Engineer: The target is a GIY-YIG nuclease family protein from the Terrabacteria group, possibly a single domain of it. The site spans a helix and neighboring strands and loops.

Target sequence: MLDLPRQPGTYVLFVRLDNPCAISVGRRGTAALEPGLYAYTGSALGPGGLAARIDRHLRRNKRPHWHIDGLTTAAPVTALWWHEGPHRLECQWAAALGAGPGTVVPVPRFGASDCRCPAHLFRVAPSALPHLWDVVGRPAWLDLLYT

Starting minibinder: MKVLGYTVKDDEVMLAFEYKGLDYVIALRGGKVIPPFFFYSKKDLKRQKKYLKEAIELFEEFVKEVLQ

How do they meet?

Analyst: The binder's strands lie against target P130, W133 and W141, while a phenylalanine-rich binder loop reaches target F14, L37 and A79. All structures and binding changes here are computational predictions, not observations. Each mutant is compared with the parent sequence, meaning the best design up to that point.

Engineer: What does E12→I do in the binder's second strand?

Analyst: E12 forms a salt bridge with target R138. With isoleucine, predicted binding is reduced. I12 rests against target W133, but the bridge disappears, along with binder R29's hydrogen bonds to the target backbone. The hydrophobic contact apparently cannot repay those polar losses.

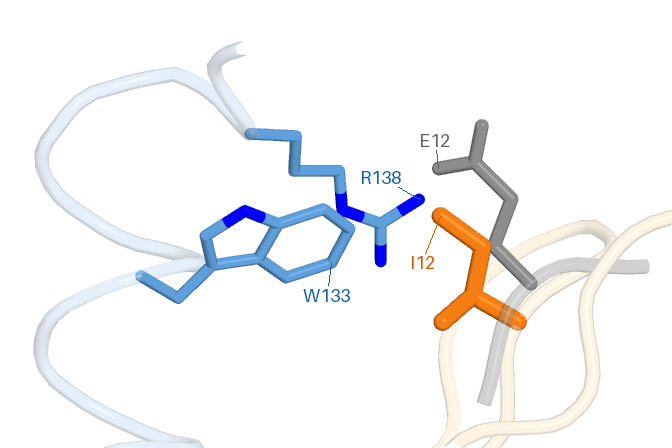
E12→I beside target W133 and R138, with the old side chain gray, the new one orange and target residues blue. Throughout, dashed lines are the polar contacts of just the one model drawn; the description keeps to bonds found in a majority of the models.

Engineer: And M14→W, on the same strand?

Analyst: M14 touches target P130, W133 and W141. Predicted affinity falls. Tryptophan also reaches target W81 and L129, but binder E12 loses its salt bridge and R29 switches backbone partners. The large ring probably displaces its polar neighbors.

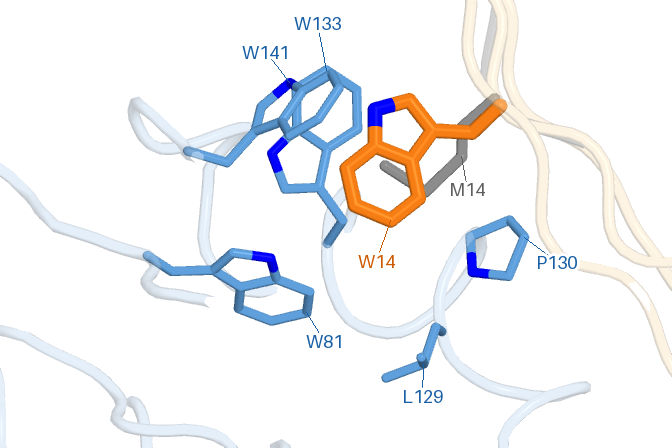
M14→W among target W81, L129, P130, W133 and W141.

Engineer: What about T7→R in the first strand?

Analyst: T7 lies against target P130, W133 and D134. Predicted binding is reduced. Arginine gains a hydrogen bond to target H131 and a salt bridge with D134, but leaves W133. A close fit may matter more here than charge pairing.

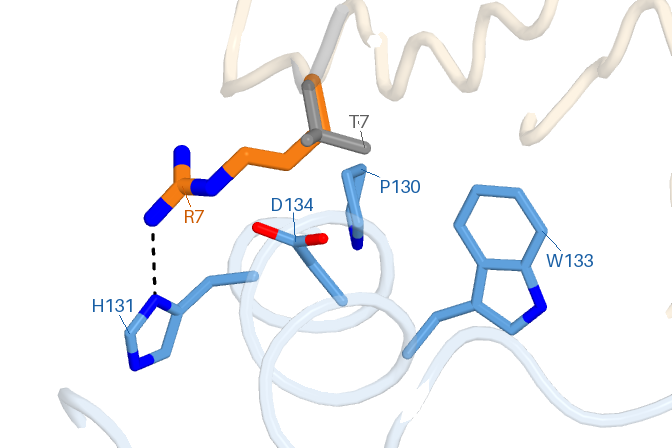
T7→R with target P130, H131, W133 and D134.

Engineer: How does A16→F fare?

Analyst: A16, in the second strand, sits against target P130. Predicted affinity falls sharply. The mutant cannot be placed reliably on the target, so there are no contacts to interpret. Plausibly, a ring cannot fit where the methyl group does.

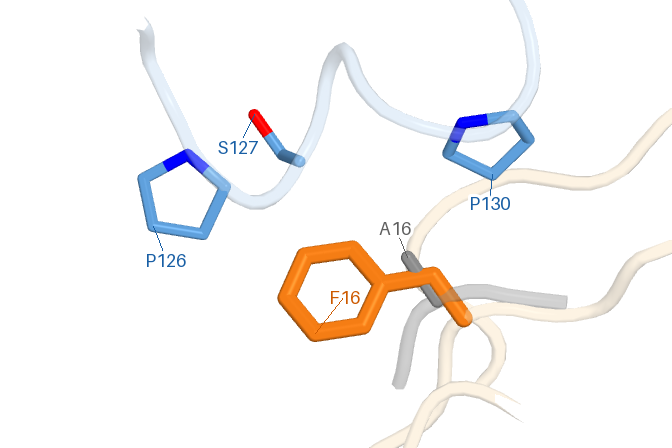
A16→F near target P126, S127 and P130.

Engineer: What happens with S41→T in the binder's loop?

Analyst: S41 only grazes target R16 and D18. Predicted binding is improved, and T41 enters the parent sequence. Threonine settles against D18 and hydrogen-bonds to it, perhaps because its branched side chain holds the hydroxyl in a useful orientation.

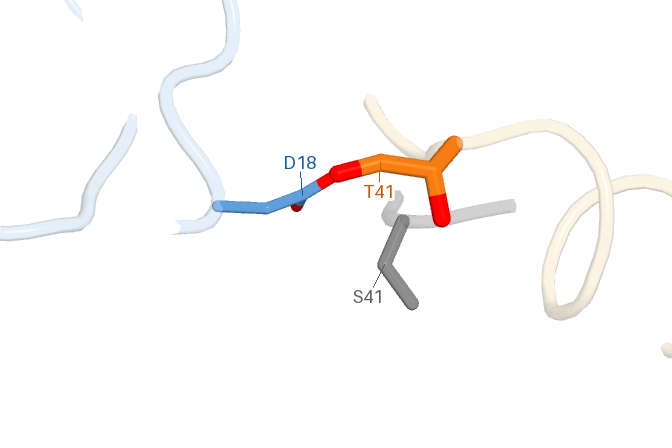
S41→T beside target D18.

Engineer: And its neighbors, F39→P + Y40→L?

Analyst: F39 contacts target L37 and P126 and has a backbone hydrogen bond to R16, while Y40 hardly reaches the target. Predicted affinity falls. P39 merely brushes R16, L40 makes no lasting contact, and binder F38 loses its backbone bond to target D143. Proline's rigidity may distort the loop, though the mutations are not separated.

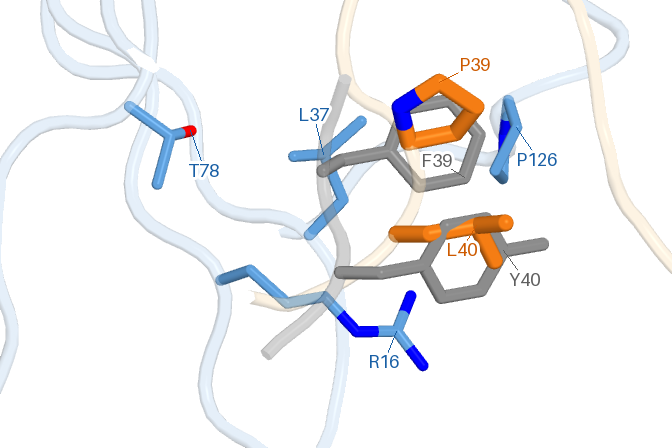
F39→P + Y40→L with target R16, L37, T78 and P126.

Engineer: What about F38→Y + F39→Q?

Analyst: F38 touches target D143, L145 and Y146 and has that backbone bond, while F39 covers target L37 and P126. Predicted binding is greatly reduced. Y38 moves to target L37, A79 and L129, Q39 keeps only the bond to R16, and binder T41 loses its hydrogen bond. Added polarity may rearrange this hydrophobic loop, but neither mutation can be blamed alone.

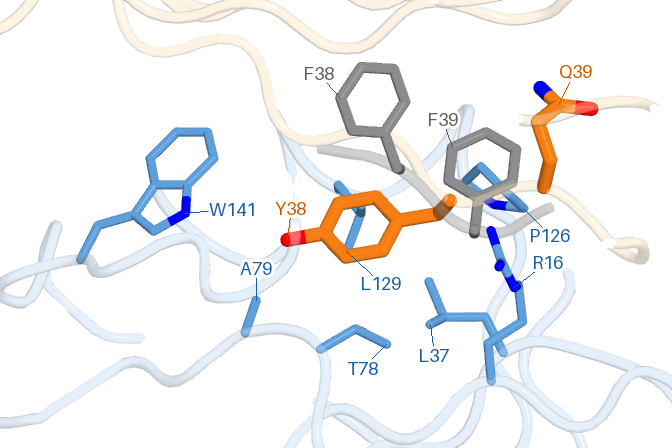
F38→Y + F39→Q, with the old binder overlaid on the new pose, near target R16, L37, A79, P126 and L129.

Engineer: What does I34→Q do in the fourth strand?

Analyst: I34 leans on target W141. Predicted binding is essentially unchanged, and the parent sequence keeps isoleucine. Glutamine touches the same ring, suggesting that this contact tolerates a polar side chain.

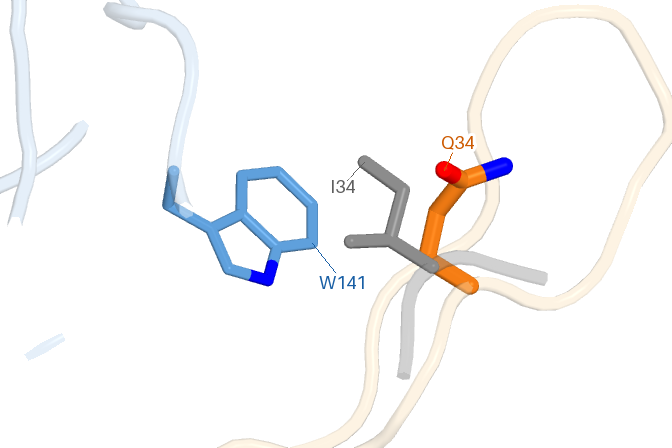
I34→Q beside target W141.

Engineer: How about T7→Y + P36→Y?

Analyst: T7 meets target P130, W133 and D134, and loop residue P36 meets target Y146. Predicted affinity falls steeply. Y7 adds a hydrogen bond to target R138 and Y36 contacts W141 and D143, but binder E12 and R29 lose interactions with R138. The added bulk may disturb that network, with each tyrosine's share unclear.

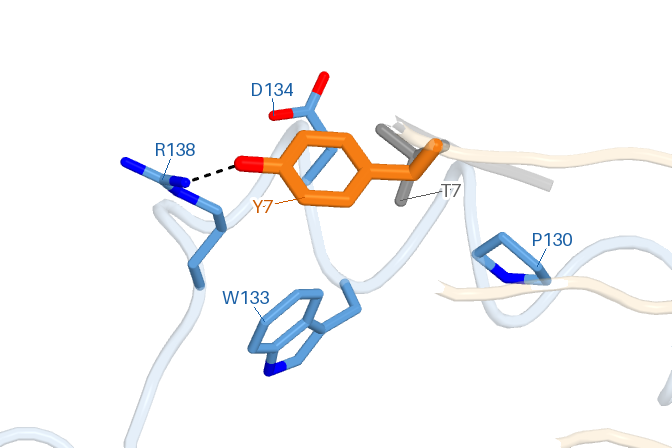
T7→Y with target P130, W133, D134 and R138.

Engineer: And T7→V?

Analyst: Threonine again starts against target P130, W133 and D134. Predicted affinity rises, so V7 is carried forward with T41. Valine keeps those contacts, and binder K49 gains a hydrogen bond to the backbone of target L145. Replacing a hydroxyl with a methyl preserves the shape and probably suits the proline and tryptophan rings better.

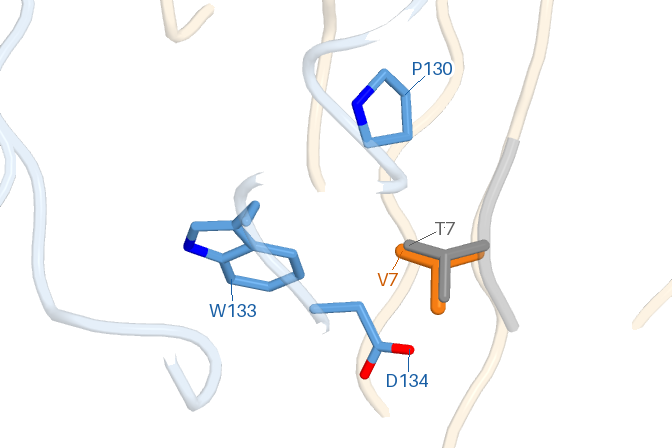
T7→V against target P130, W133 and D134.

Engineer: What does G5→S do, nearby on that strand?

Analyst: G5 makes only glancing contact with target S127 and P130. Predicted binding is reduced. Serine hydrogen-bonds to the S127 backbone, but binder V7 comes off target W133. Even a small side chain may shift the strand against the helix.

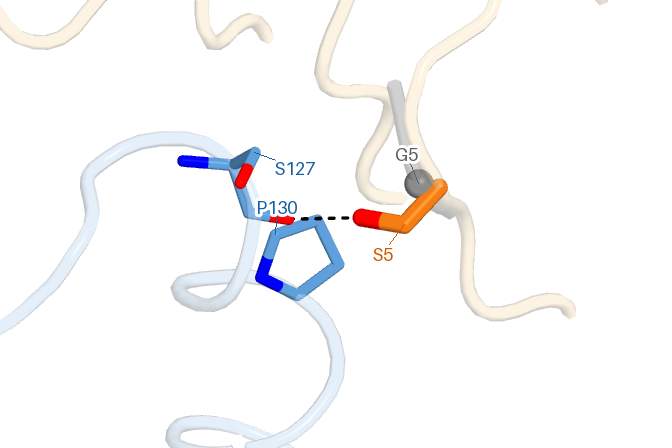
G5→S near target S127 and P130.

Engineer: What about F37→K in the loop?

Analyst: F37 now nestles among target F14, A79, W81 and L129, with a backbone bond to D143. Predicted affinity falls. Lysine lies by target D143 and L145 instead, while binder F38 moves toward the vacated patch and loses its own D143 bond. A charge seems poorly suited to that hydrophobic patch.

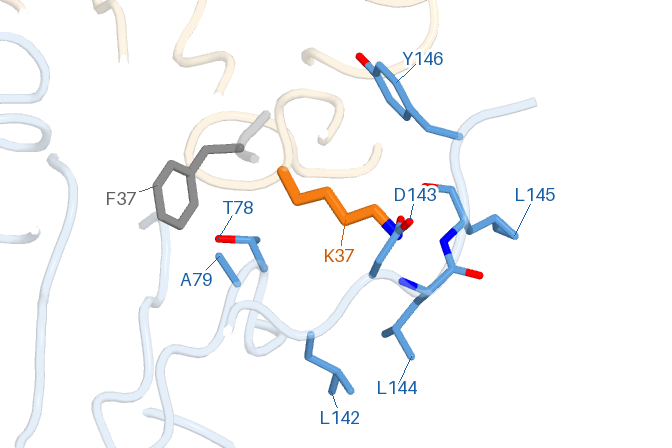
F37→K with target T78, A79, D143, L145 and Y146.

Engineer: How does F39→L compare?

Analyst: F39 touches target L37, P126 and L129, and has a backbone bond to R16. Predicted binding is about unchanged, and F39 stays. Leucine retains only the P126 contact, so the aromatic ring appears dispensable.

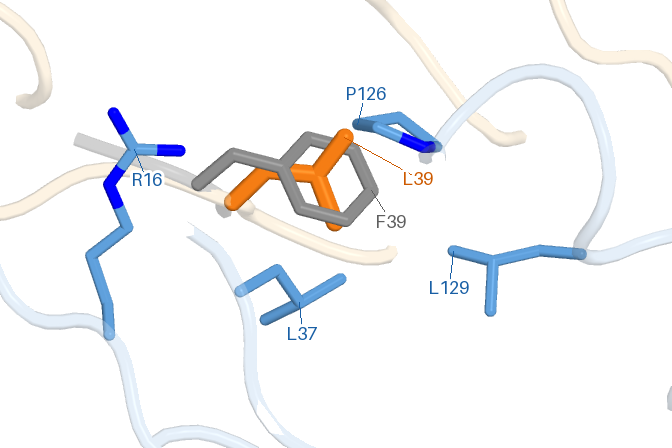
F39→L among target R16, L37, P126 and L129.

Engineer: And the combination M14→F + F39→L?

Analyst: M14 rests on target P130 and W133, and F39 has the contacts just described. For this pair, predicted binding is reduced. Binder F14 keeps methionine's partners and L39 holds target R16 and P126, but binder V7 loses W133. Since F39→L alone is neutral, the rigid ring at position 14 is the likelier cause.

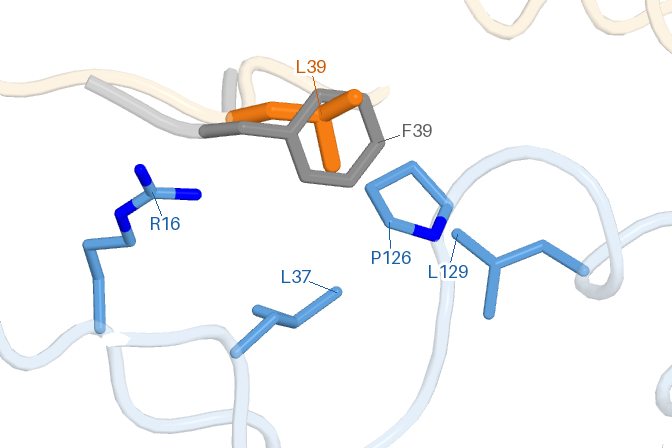
F39→L in the double mutant, with target R16, L37, P126 and L129.

Engineer: What does M14→W do in the current parent sequence?

Analyst: It replaces the methionine lying on target P130 and W133. Predicted affinity falls a long way, and no reliable bound arrangement emerges. Contacts cannot explain this result, but all the aromatic replacements here fit a preference for a slimmer, flexible chain.

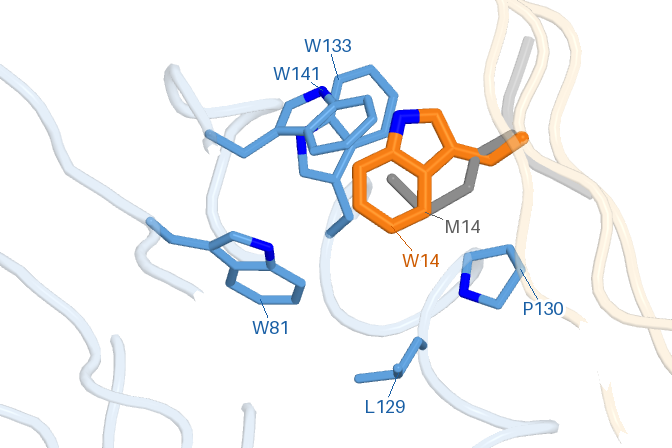
M14→W near target W81, L129, P130, W133 and W141.

Engineer: What about P36→V?

Analyst: P36 now touches target W141. Predicted binding is reduced. Valine keeps that contact, but binder F37 leaves target L129 and F38 loses its hold on D143. The cost probably comes from a change in loop shape.

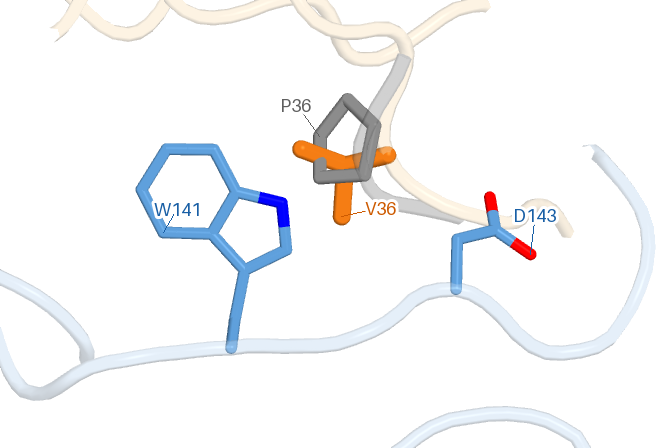
P36→V beside target W141 and D143.

Engineer: And P36→M + K49→E?

Analyst: P36 rests on target W141, and K49, in the binder's helix, hydrogen-bonds to the backbone of target L145. Predicted binding is greatly improved, and both mutations join the parent sequence. M36 stays on W141, while E49 has no persistent target contact. Binder F37 trades target F14 and A79 for Y146, and F38 gains target F14 and L37. The loop may seat better this way, but neither mutation can be credited separately.

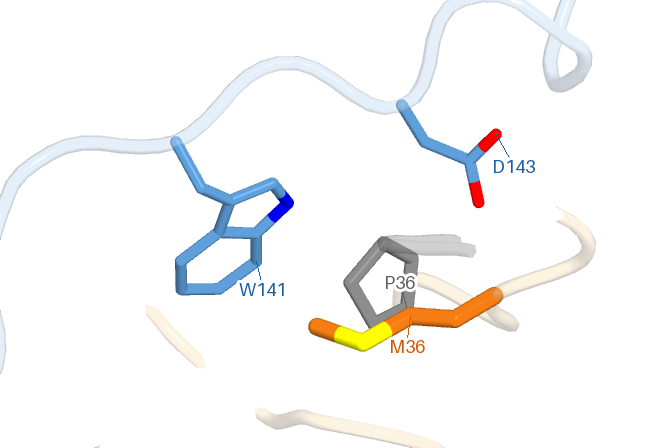
P36→M beside target W141 and D143.

Engineer: What happens with V7→Y?

Analyst: V7 fits against target P130, W133 and D134. Predicted affinity falls sharply. Tyrosine leaves P130 and hydrogen-bonds to target R138, while the salt bridges from binder K9 to D134 and binder D10 to R138 vanish. Like arginine, it seems too long for this position.

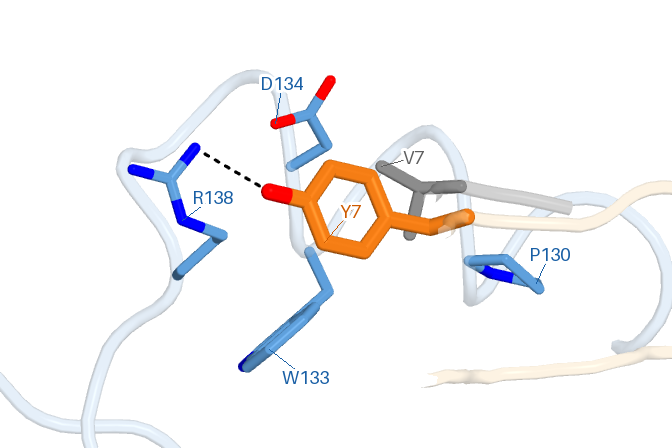
V7→Y with target P130, W133, D134 and R138.

Engineer: Which design comes out best overall?

Analyst: The one carrying T7→V + P36→M + S41→T + K49→E. Its predicted binding is greatly improved over the start, and its interface is modelled with confidence.

Final sequence: MKVLGYVVKDDEVMLAFEYKGLDYVIALRGGKVIPMFFFYTKKDLKRQEKYLKEAIELFEEFVKEVLQ

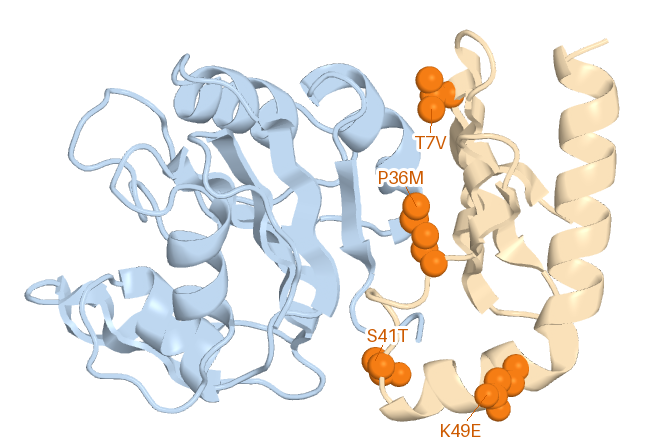
The final complex, with the target pale blue, the binder pale orange and side chains that differ from the start as orange spheres.

Engineer: So what does this target want from a binder?

Analyst: Against the target helix around P130 and W133, the predictions favor a close, nonpolar fit: glycine at binder position 5, valine at 7, methionine at 14 and alanine at 16. Beside it they favor a polar rim, where binder D10 and E12 pair with target R138, K9 pairs with target D134, and R29 bonds to the target backbone.

In the binder's loop, they favor phenylalanines at 37 and 38 with backbone bonds to target D143, phenylalanine or leucine at 39, and threonine at 41 beside target D18. Methionine at 36 is favored together with glutamate at 49, while position 34 accepts isoleucine or glutamine against target W141.

They argue against long side chains at 7, aromatic rings at 14 or 16, losing the acid at 12, valine at 36 and lysine at 37. An added contact or hydrogen bond tends not to raise predicted affinity when it displaces interactions that neighboring residues already make.